# Changing a minibinder against an Fe-S metabolism associated protein

The surface this binder covers is a mix of helix and loop, where leucines, alanines and prolines lie among charged and polar side chains. It belongs to an Fe-S metabolism associated domain-containing protein from Actinomycetes.

The target sequence, possibly a single domain of that protein, is: MTVLPHDPSSDTPHLPEALLELVQDLADLSPTERMDLLTELADELPPPPPQLAGDPGFERVEECQSPVNVLAQVRDETVSMHVEAPPSATATRALAAILREGVDGEPVAAVLALPADLPLRLGLEGTVSPLRLGGMAGMLARVQRQVRTATR

The starting binder, 65 residues long, is: MMTLEEILEFAQERLERKEKEYARFKEKVKEQGLDHKQYNSMFEGYEDQIFQLEMLIAEVKKALQ

Predicted starting complex, target first:
Amino acid sequence: MTVLPHDPSSDTPHLPEALLELVQDLADLSPTERMDLLTELADELPPPPPQLAGDPGFERVEECQSPVNVLAQVRDETVSMHVEAPPSATATRALAAILREGVDGEPVAAVLALPADLPLRLGLEGTVSPLRLGGMAGMLARVQRQVRTATR
Amino acid sequence: MMTLEEILEFAQERLERKEKEYARFKEKVKEQGLDHKQYNSMFEGYEDQIFQLEMLIAEVKKALQ
Repeated sequence: MTVLPHDPSSDTPHLPEALLELVQDLADLSPTERMDLLTELADELPPPPPQLAGDPGFERVEECQSPVNVLAQVRDETVSMHVEAPPSATATRALAAILREGVDGEPVAAVLALPADLPLRLGLEGTVSPLRLGGMAGMLARVQRQVRTATR
Repeated sequence: MMTLEEILEFAQERLERKEKEYARFKEKVKEQGLDHKQYNSMFEGYEDQIFQLEMLIAEVKKALQ
């Protein structure tokens, strides 16, 4: 994954290359194809590693109607992101997987720079409900807070 | 290692960018007729990001006195 170069004229936030590619892919897809891609992303969301089972740092995302928990950890200025979500929560799992593409393995500075309205920049408004996009925003906010706390 | 002056400059630049991002997001919500309540988490996200930068700036300025 390659982070795009800083744009010196930019009021535009920097997004990881993987997210920019995803946005482009989604824009070229039909509504049915978008749902298929989201289903695939949801299926590919990994569970947390076993050693993190029950970790007290997992935080419930209250904005999600499904029981979703997130944990962000920092090692060597690099963020890891883990998500607990029920297998049946397809849309929420897809959005969590997308968020992980922009967070997991990325530098602290890049994660903290992500725009708070990231879910509205993905072109998913016709495919995913405002409620679920709000849940994704809740995930991001908690990840960013956990990252800030871990770097104090 | 950044000096306090460098941290201040970085934080002030980041704050300015975040304020512009938030202003554009508010305009997007208004222009597209989006339901403010359904996107509340994004408003709260920006408010927190800006607050954290304002607190960093205040802390650094105090240390520079």

Two binder helices meet the target, and each step alters the working design, meaning the best one so far. All structures here, and all gains, losses and ties, come from computation rather than measurement.

## Step 1: M42R

M42R, in the binder's second helix, is predicted to diminish binding sharply. The methionine nestles among target A116, D117, P119, L120, L133 and A137, whereas the arginine variant cannot be placed reliably. This largely nonpolar pocket probably cannot compensate for burying a charge, and M42 stays.

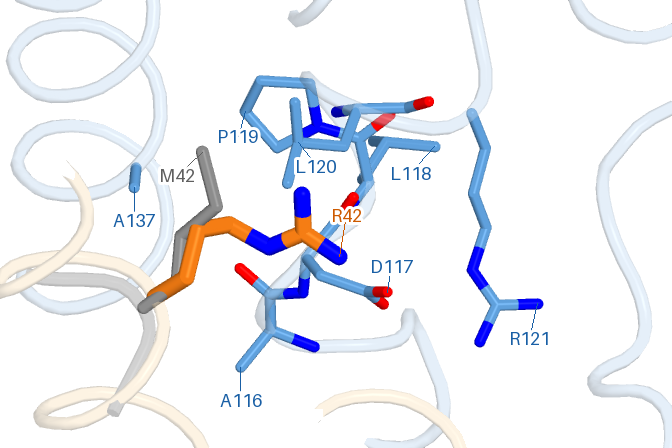
M42R overlaid on the earlier pose, with the old side chain gray, the new one orange and target residues, including A116, P119 and L120, blue. Here and below, any dashes link polar atoms that lie close in one sampled model; the text counts only contacts that most of the models share.

## Step 2: D48H

With D48H, on the same helix, computed binding goes far down. The aspartate forms a salt bridge with target R148, and with histidine no dependable binding arrangement emerges. A negative charge may suit this neighborhood better than a bulkier, mostly neutral ring. D48 is retained.

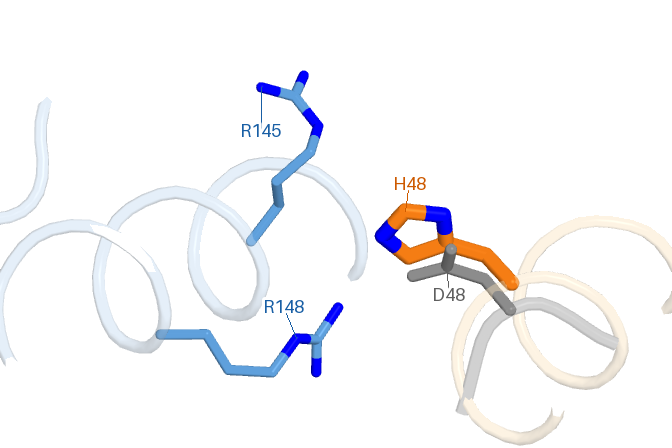
D48H with target R145 and R148.

## Step 3: Q49S

Q49S, also in helix 2, is predicted to be strongly deleterious. Glutamine hydrogen-bonds to target Q144 and the backbone of target L114, while the serine variant's placement is uncertain. Serine is polar too, but presumably too short to span these partners, so Q49 remains.

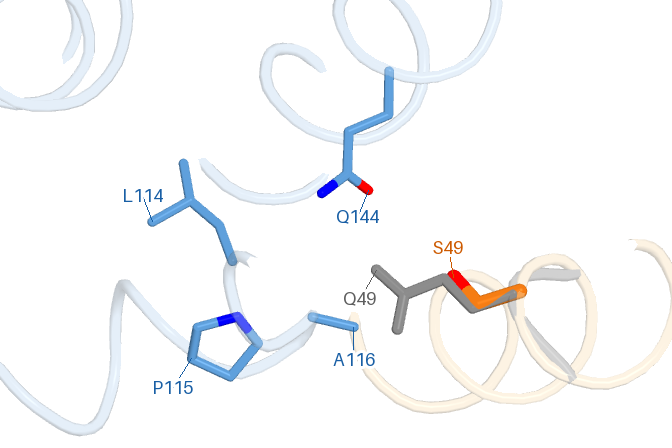
Q49S overlaid on the earlier pose, with target L114, P115, A116 and Q144.

## Step 4: Y39P

The Y39P variant is expected to be a much weaker binder. Tyrosine rests against target L120 and P130, and with proline there is no convincing model of the complex. Proline both removes the aromatic surface and tends to disrupt helices, so either effect could be responsible. Helix 2 keeps Y39.

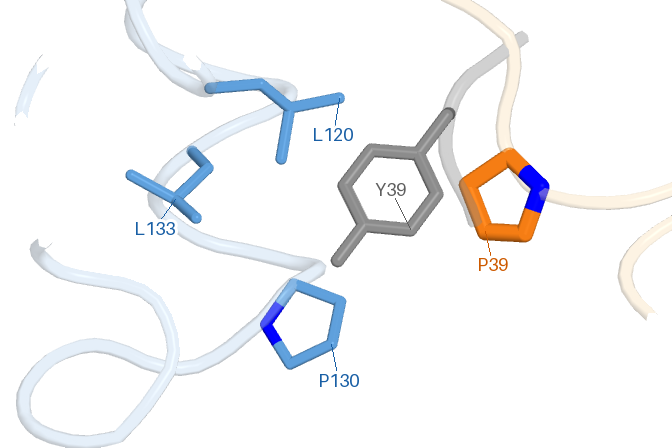
Y39P overlaid on the earlier pose, with target L120, P130 and L133.

## Step 5: F10W

F10W, in helix 1, is predicted to boost binding. Neither ring makes lasting contact with the target, so the interface offers no explanation, though the larger ring might improve the binder's own packing. W10 enters the working design.

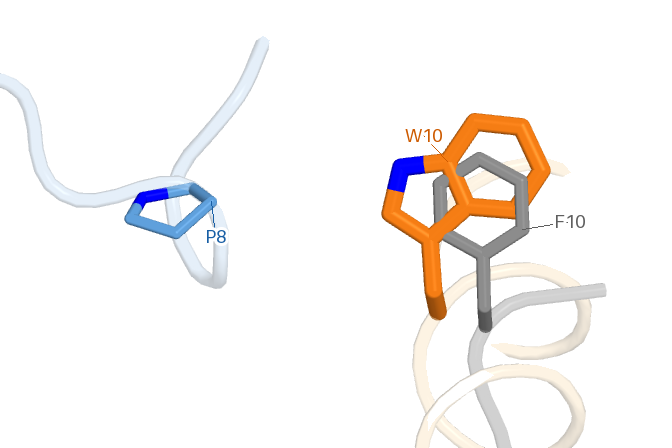
F10W with target P8.

## Step 6: E59R

Computed binding drops steeply with E59R, late in helix 2. The glutamate only grazes target R152, and the variant has no trustworthy bound position. Repulsion between arginines is conceivable, but so faint a contact is thin evidence. The change is dropped.

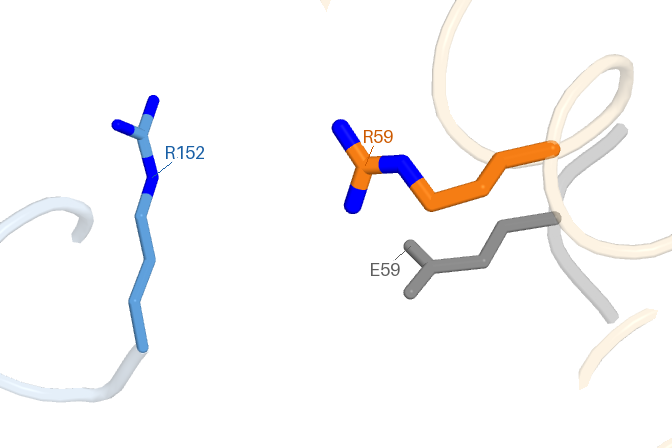
E59R with target R152.

## Step 7: R14M

R14M, in helix 1, is predicted to be beneficial. Where arginine merely brushes target A113, methionine settles against it, plausibly because a nonpolar chain suits alanine's methyl group. Elsewhere, binder L34 gains contact with target L120, and binder Q49 with target A116. M14 is carried forward with W10.

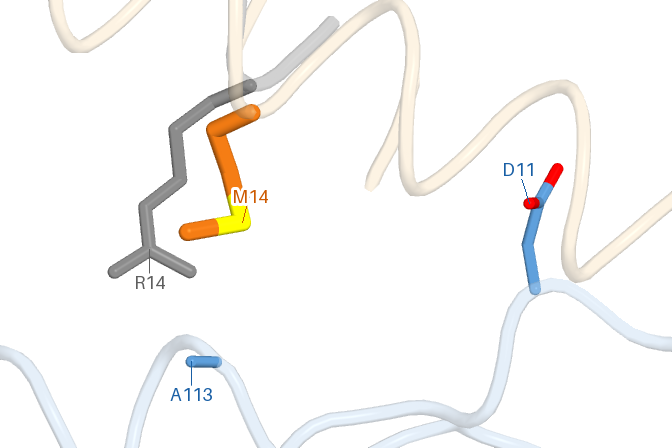
R14M with target D11 and A113.

## Step 8: E59R with M14 present

Tried on the updated working design, E59R is again predicted to diminish binding greatly. This time neither side chain keeps contact with the target, which weakens the idea of direct repulsion. Binder L34 leaves target L120, but the local contacts do not say why. E59 stays.

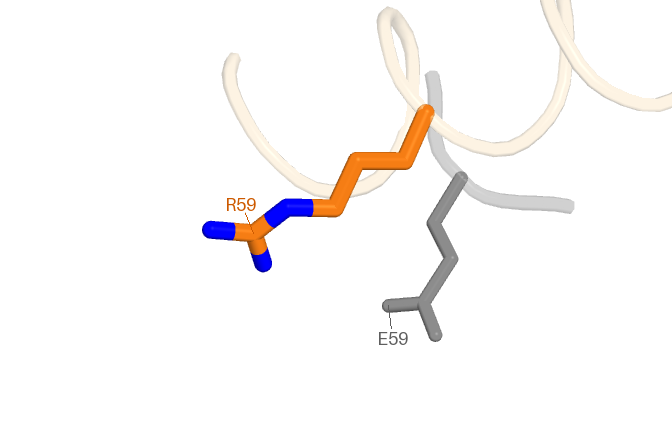
E59R, with no target residue near enough to draw.

## Step 9: Q52D

Q52D, in helix 2, is expected to give a weaker binder. Aspartate preserves glutamine's packing against target R148 and adds a salt bridge to it. However, binder D48 loses its own bridge to that arginine, while binder L34 and Q49 lose their packing against target L120 and A116, respectively. The two aspartates may compete for one partner, so a new salt bridge need not be a net gain. Q52 is kept.

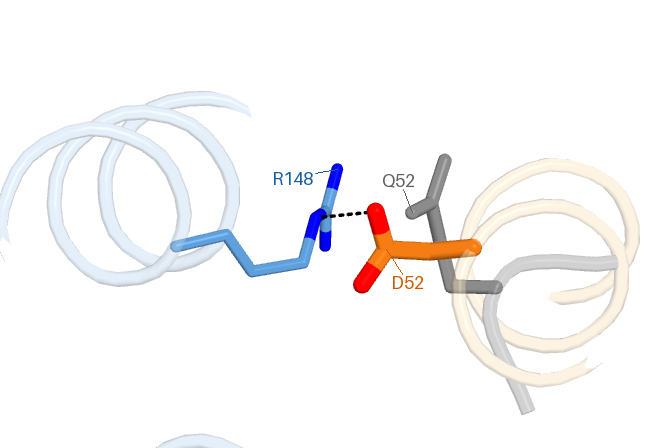
Q52D with target R148.

## Step 10: R17I and E19Q

Computed binding goes up when R17I and E19Q are made together in helix 1. Isoleucine lies against target H14, which arginine only skimmed, while binder position 19 has no persistent partner before or after. Binder M42 also loses contact with target A137. The new packing is a plausible cause of the gain, but neither change is tested alone. Both join the working design.

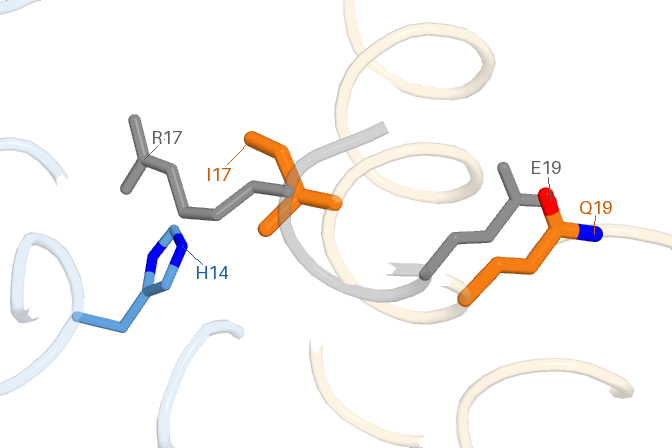
R17I and E19Q with target H14.

## Step 11: E54K

E54K is predicted to be neutral. Neither residue at this helix 2 position engages the target consistently, which may be why reversing the charge matters little. The working design keeps E54.

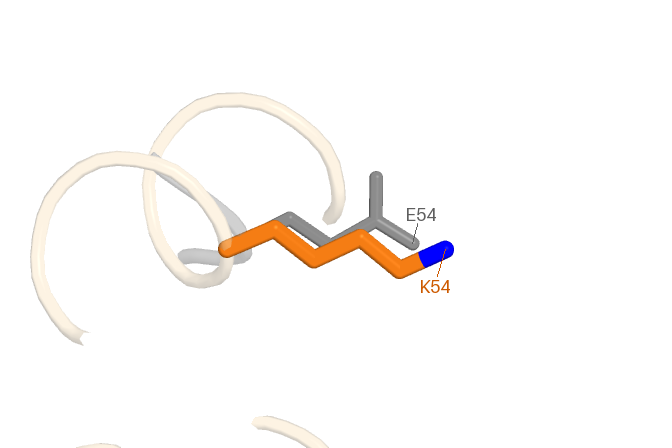
E54K, with no target residue within drawing range.

## Step 12: H36R and Q52A

Together, H36R and Q52A in helix 2 leave computed binding about level, and neither is adopted. Binder position 36 has no stable target contact either way, and alanine at 52 still meets target R148. Binder M42 regains target A137, but the contacts lost in step 9 disappear again, including binder D48's salt bridge.

Those losses alone therefore seem insufficient to explain Q52D, and D48H may likewise involve more than a missing bridge. With paired changes, though, compensation remains possible.

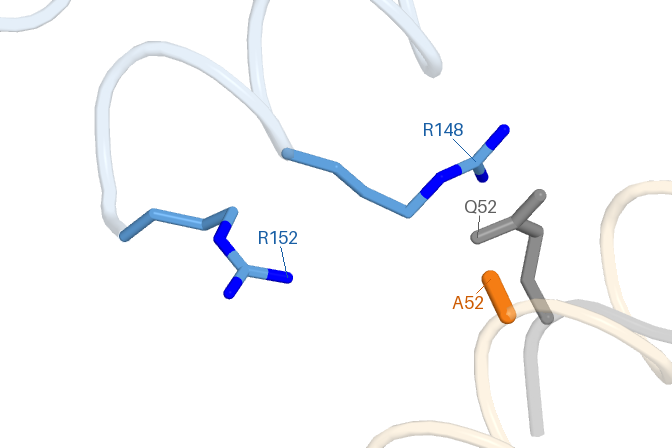
Q52A with target R148 and R152.

## Step 13: E21F

E21F, in helix 1, is predicted to be highly deleterious. Glutamate lightly touches target H14, P115 and R121, and phenylalanine makes only glancing contact with target S10, D11 and R121. The binder shifts, separating its L34 from target L120 and its Y46 from target P115. The bulky ring may fit poorly in these mostly polar surroundings, and E21 remains.

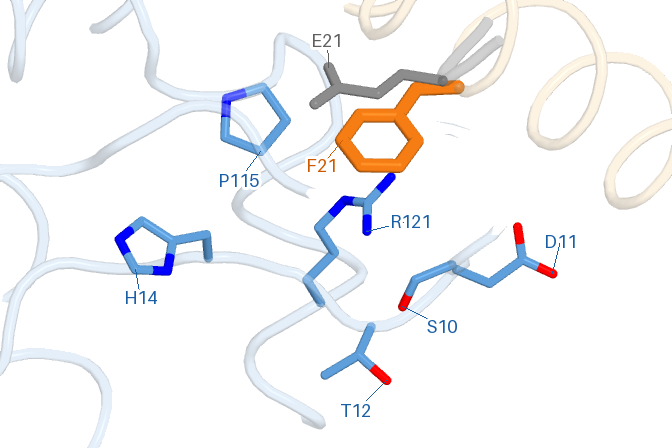
E21F with target S10, D11, H14, P115 and R121.

## Step 14: Q49I

Q49I sends computed binding far down. Glutamine's hydrogen bonds to target L114 and Q144, and its packing against target A116, give way to a contact with target R148. The binder moves, and although its K28 gains a salt bridge to target D117, its K18, L34 and Y46 all lose some packing. Isoleucine's side chain cannot hydrogen-bond, which likely accounts for the decline. The change is discarded.

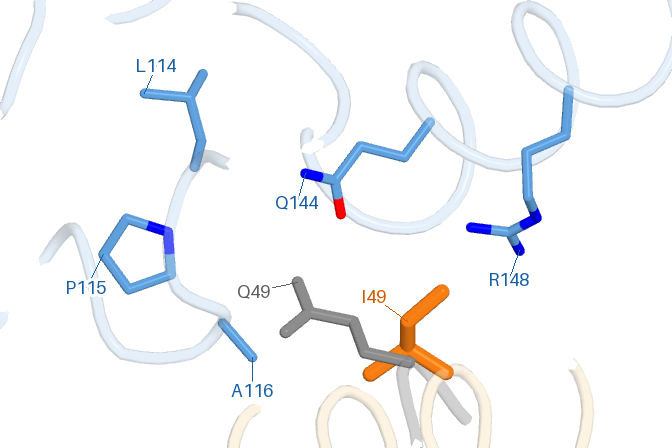
Q49I with target L114, A116, Q144 and R148.

## Step 15: R24N

The R24N variant is expected to bind about as well as the working design. In the starting binder this helix 1 arginine forms a salt bridge with target D11, but by now it hardly reaches that residue. Asparagine makes no lasting contact, apparently giving up little. R24 stays.

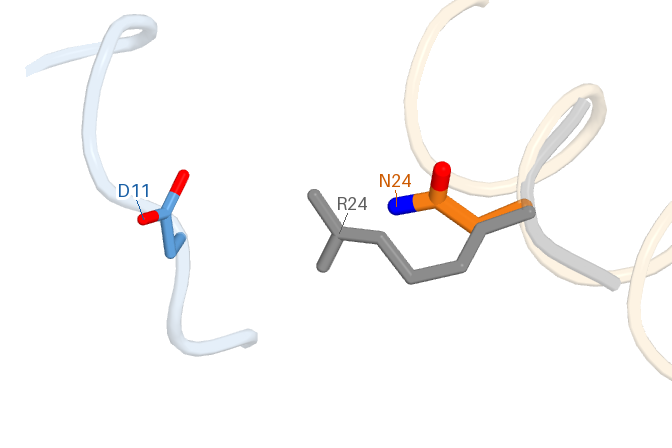
R24N with target D11.

## Step 16: Q49M

Q49M is predicted to diminish binding severely. Methionine leans on target L112 in place of glutamine's partners, target L114, A116 and Q144. Binder S41 gains a hydrogen bond to the backbone of target G134 and binder M42 recovers target A137, while binder L34 loses target L120. Taken with serine and isoleucine, this suggests that the position needs both reach and hydrogen bonding. Q49 is retained.

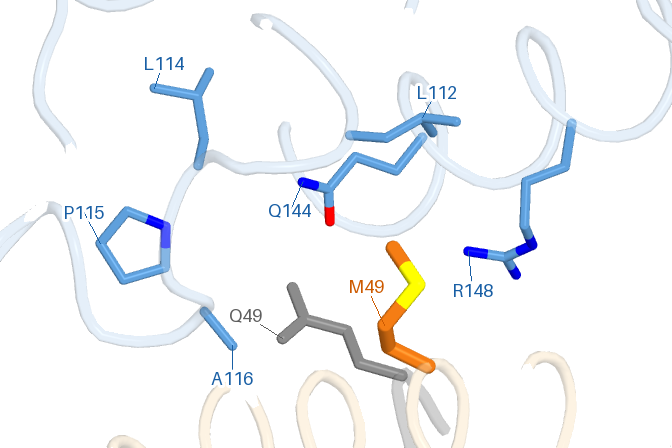
Q49M with target L112, L114, A116 and Q144.

## The resulting design

The best design carries F10W, R14M, R17I and E19Q, and is expected to be a much stronger binder than the start, with a confidently modelled interface.

Its sequence is: MMTLEEILEWAQEMLEIKQKEYARFKEKVKEQGLDHKQYNSMFEGYEDQIFQLEMLIAEVKKALQ

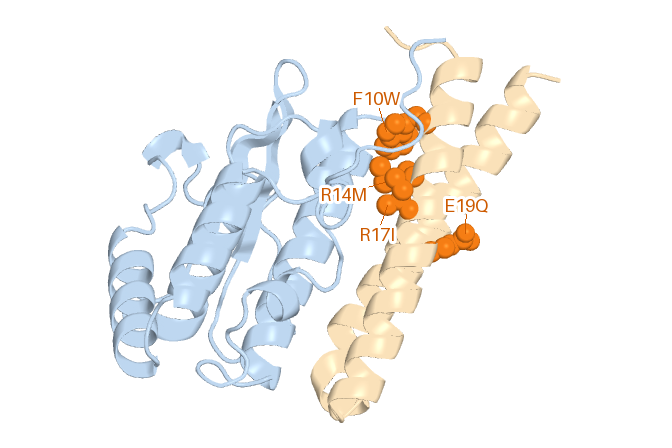
The final complex, with the target pale blue, the binder pale orange and the side chains that differ from the start as orange spheres.

## What this target wants from a binder

The predictions favor an interface built around binder helix 2. It needs a flexible nonpolar side chain at 42 for the pocket around target P119, L120 and L133, and a glutamine at 49 linking the target's L114 backbone and Q144. Aspartate is preferred at binder 48, beside target R148, and tyrosine at binder 39, against target L120 and P130, though each faces only one alternative. Binder K18, F25 and Y46 also contact the target in both the starting and final models, but are never varied.

On helix 1, the predictions favor methionine at 14 against target A113, tryptophan at 10 for unclear reasons, and isoleucine at 17 against target H14, paired with glutamine at 19. The changes tried at binder 24 and 54, and the H36R and Q52A pair, make little computed difference.

The models argue against a positive charge at binder 42, proline at 39, short or nonpolar side chains at 49, a second aspartate at 52 and a bulky aromatic at 21. They also disfavor arginine at binder 59, so a position with almost no target contact is not automatically safe to change.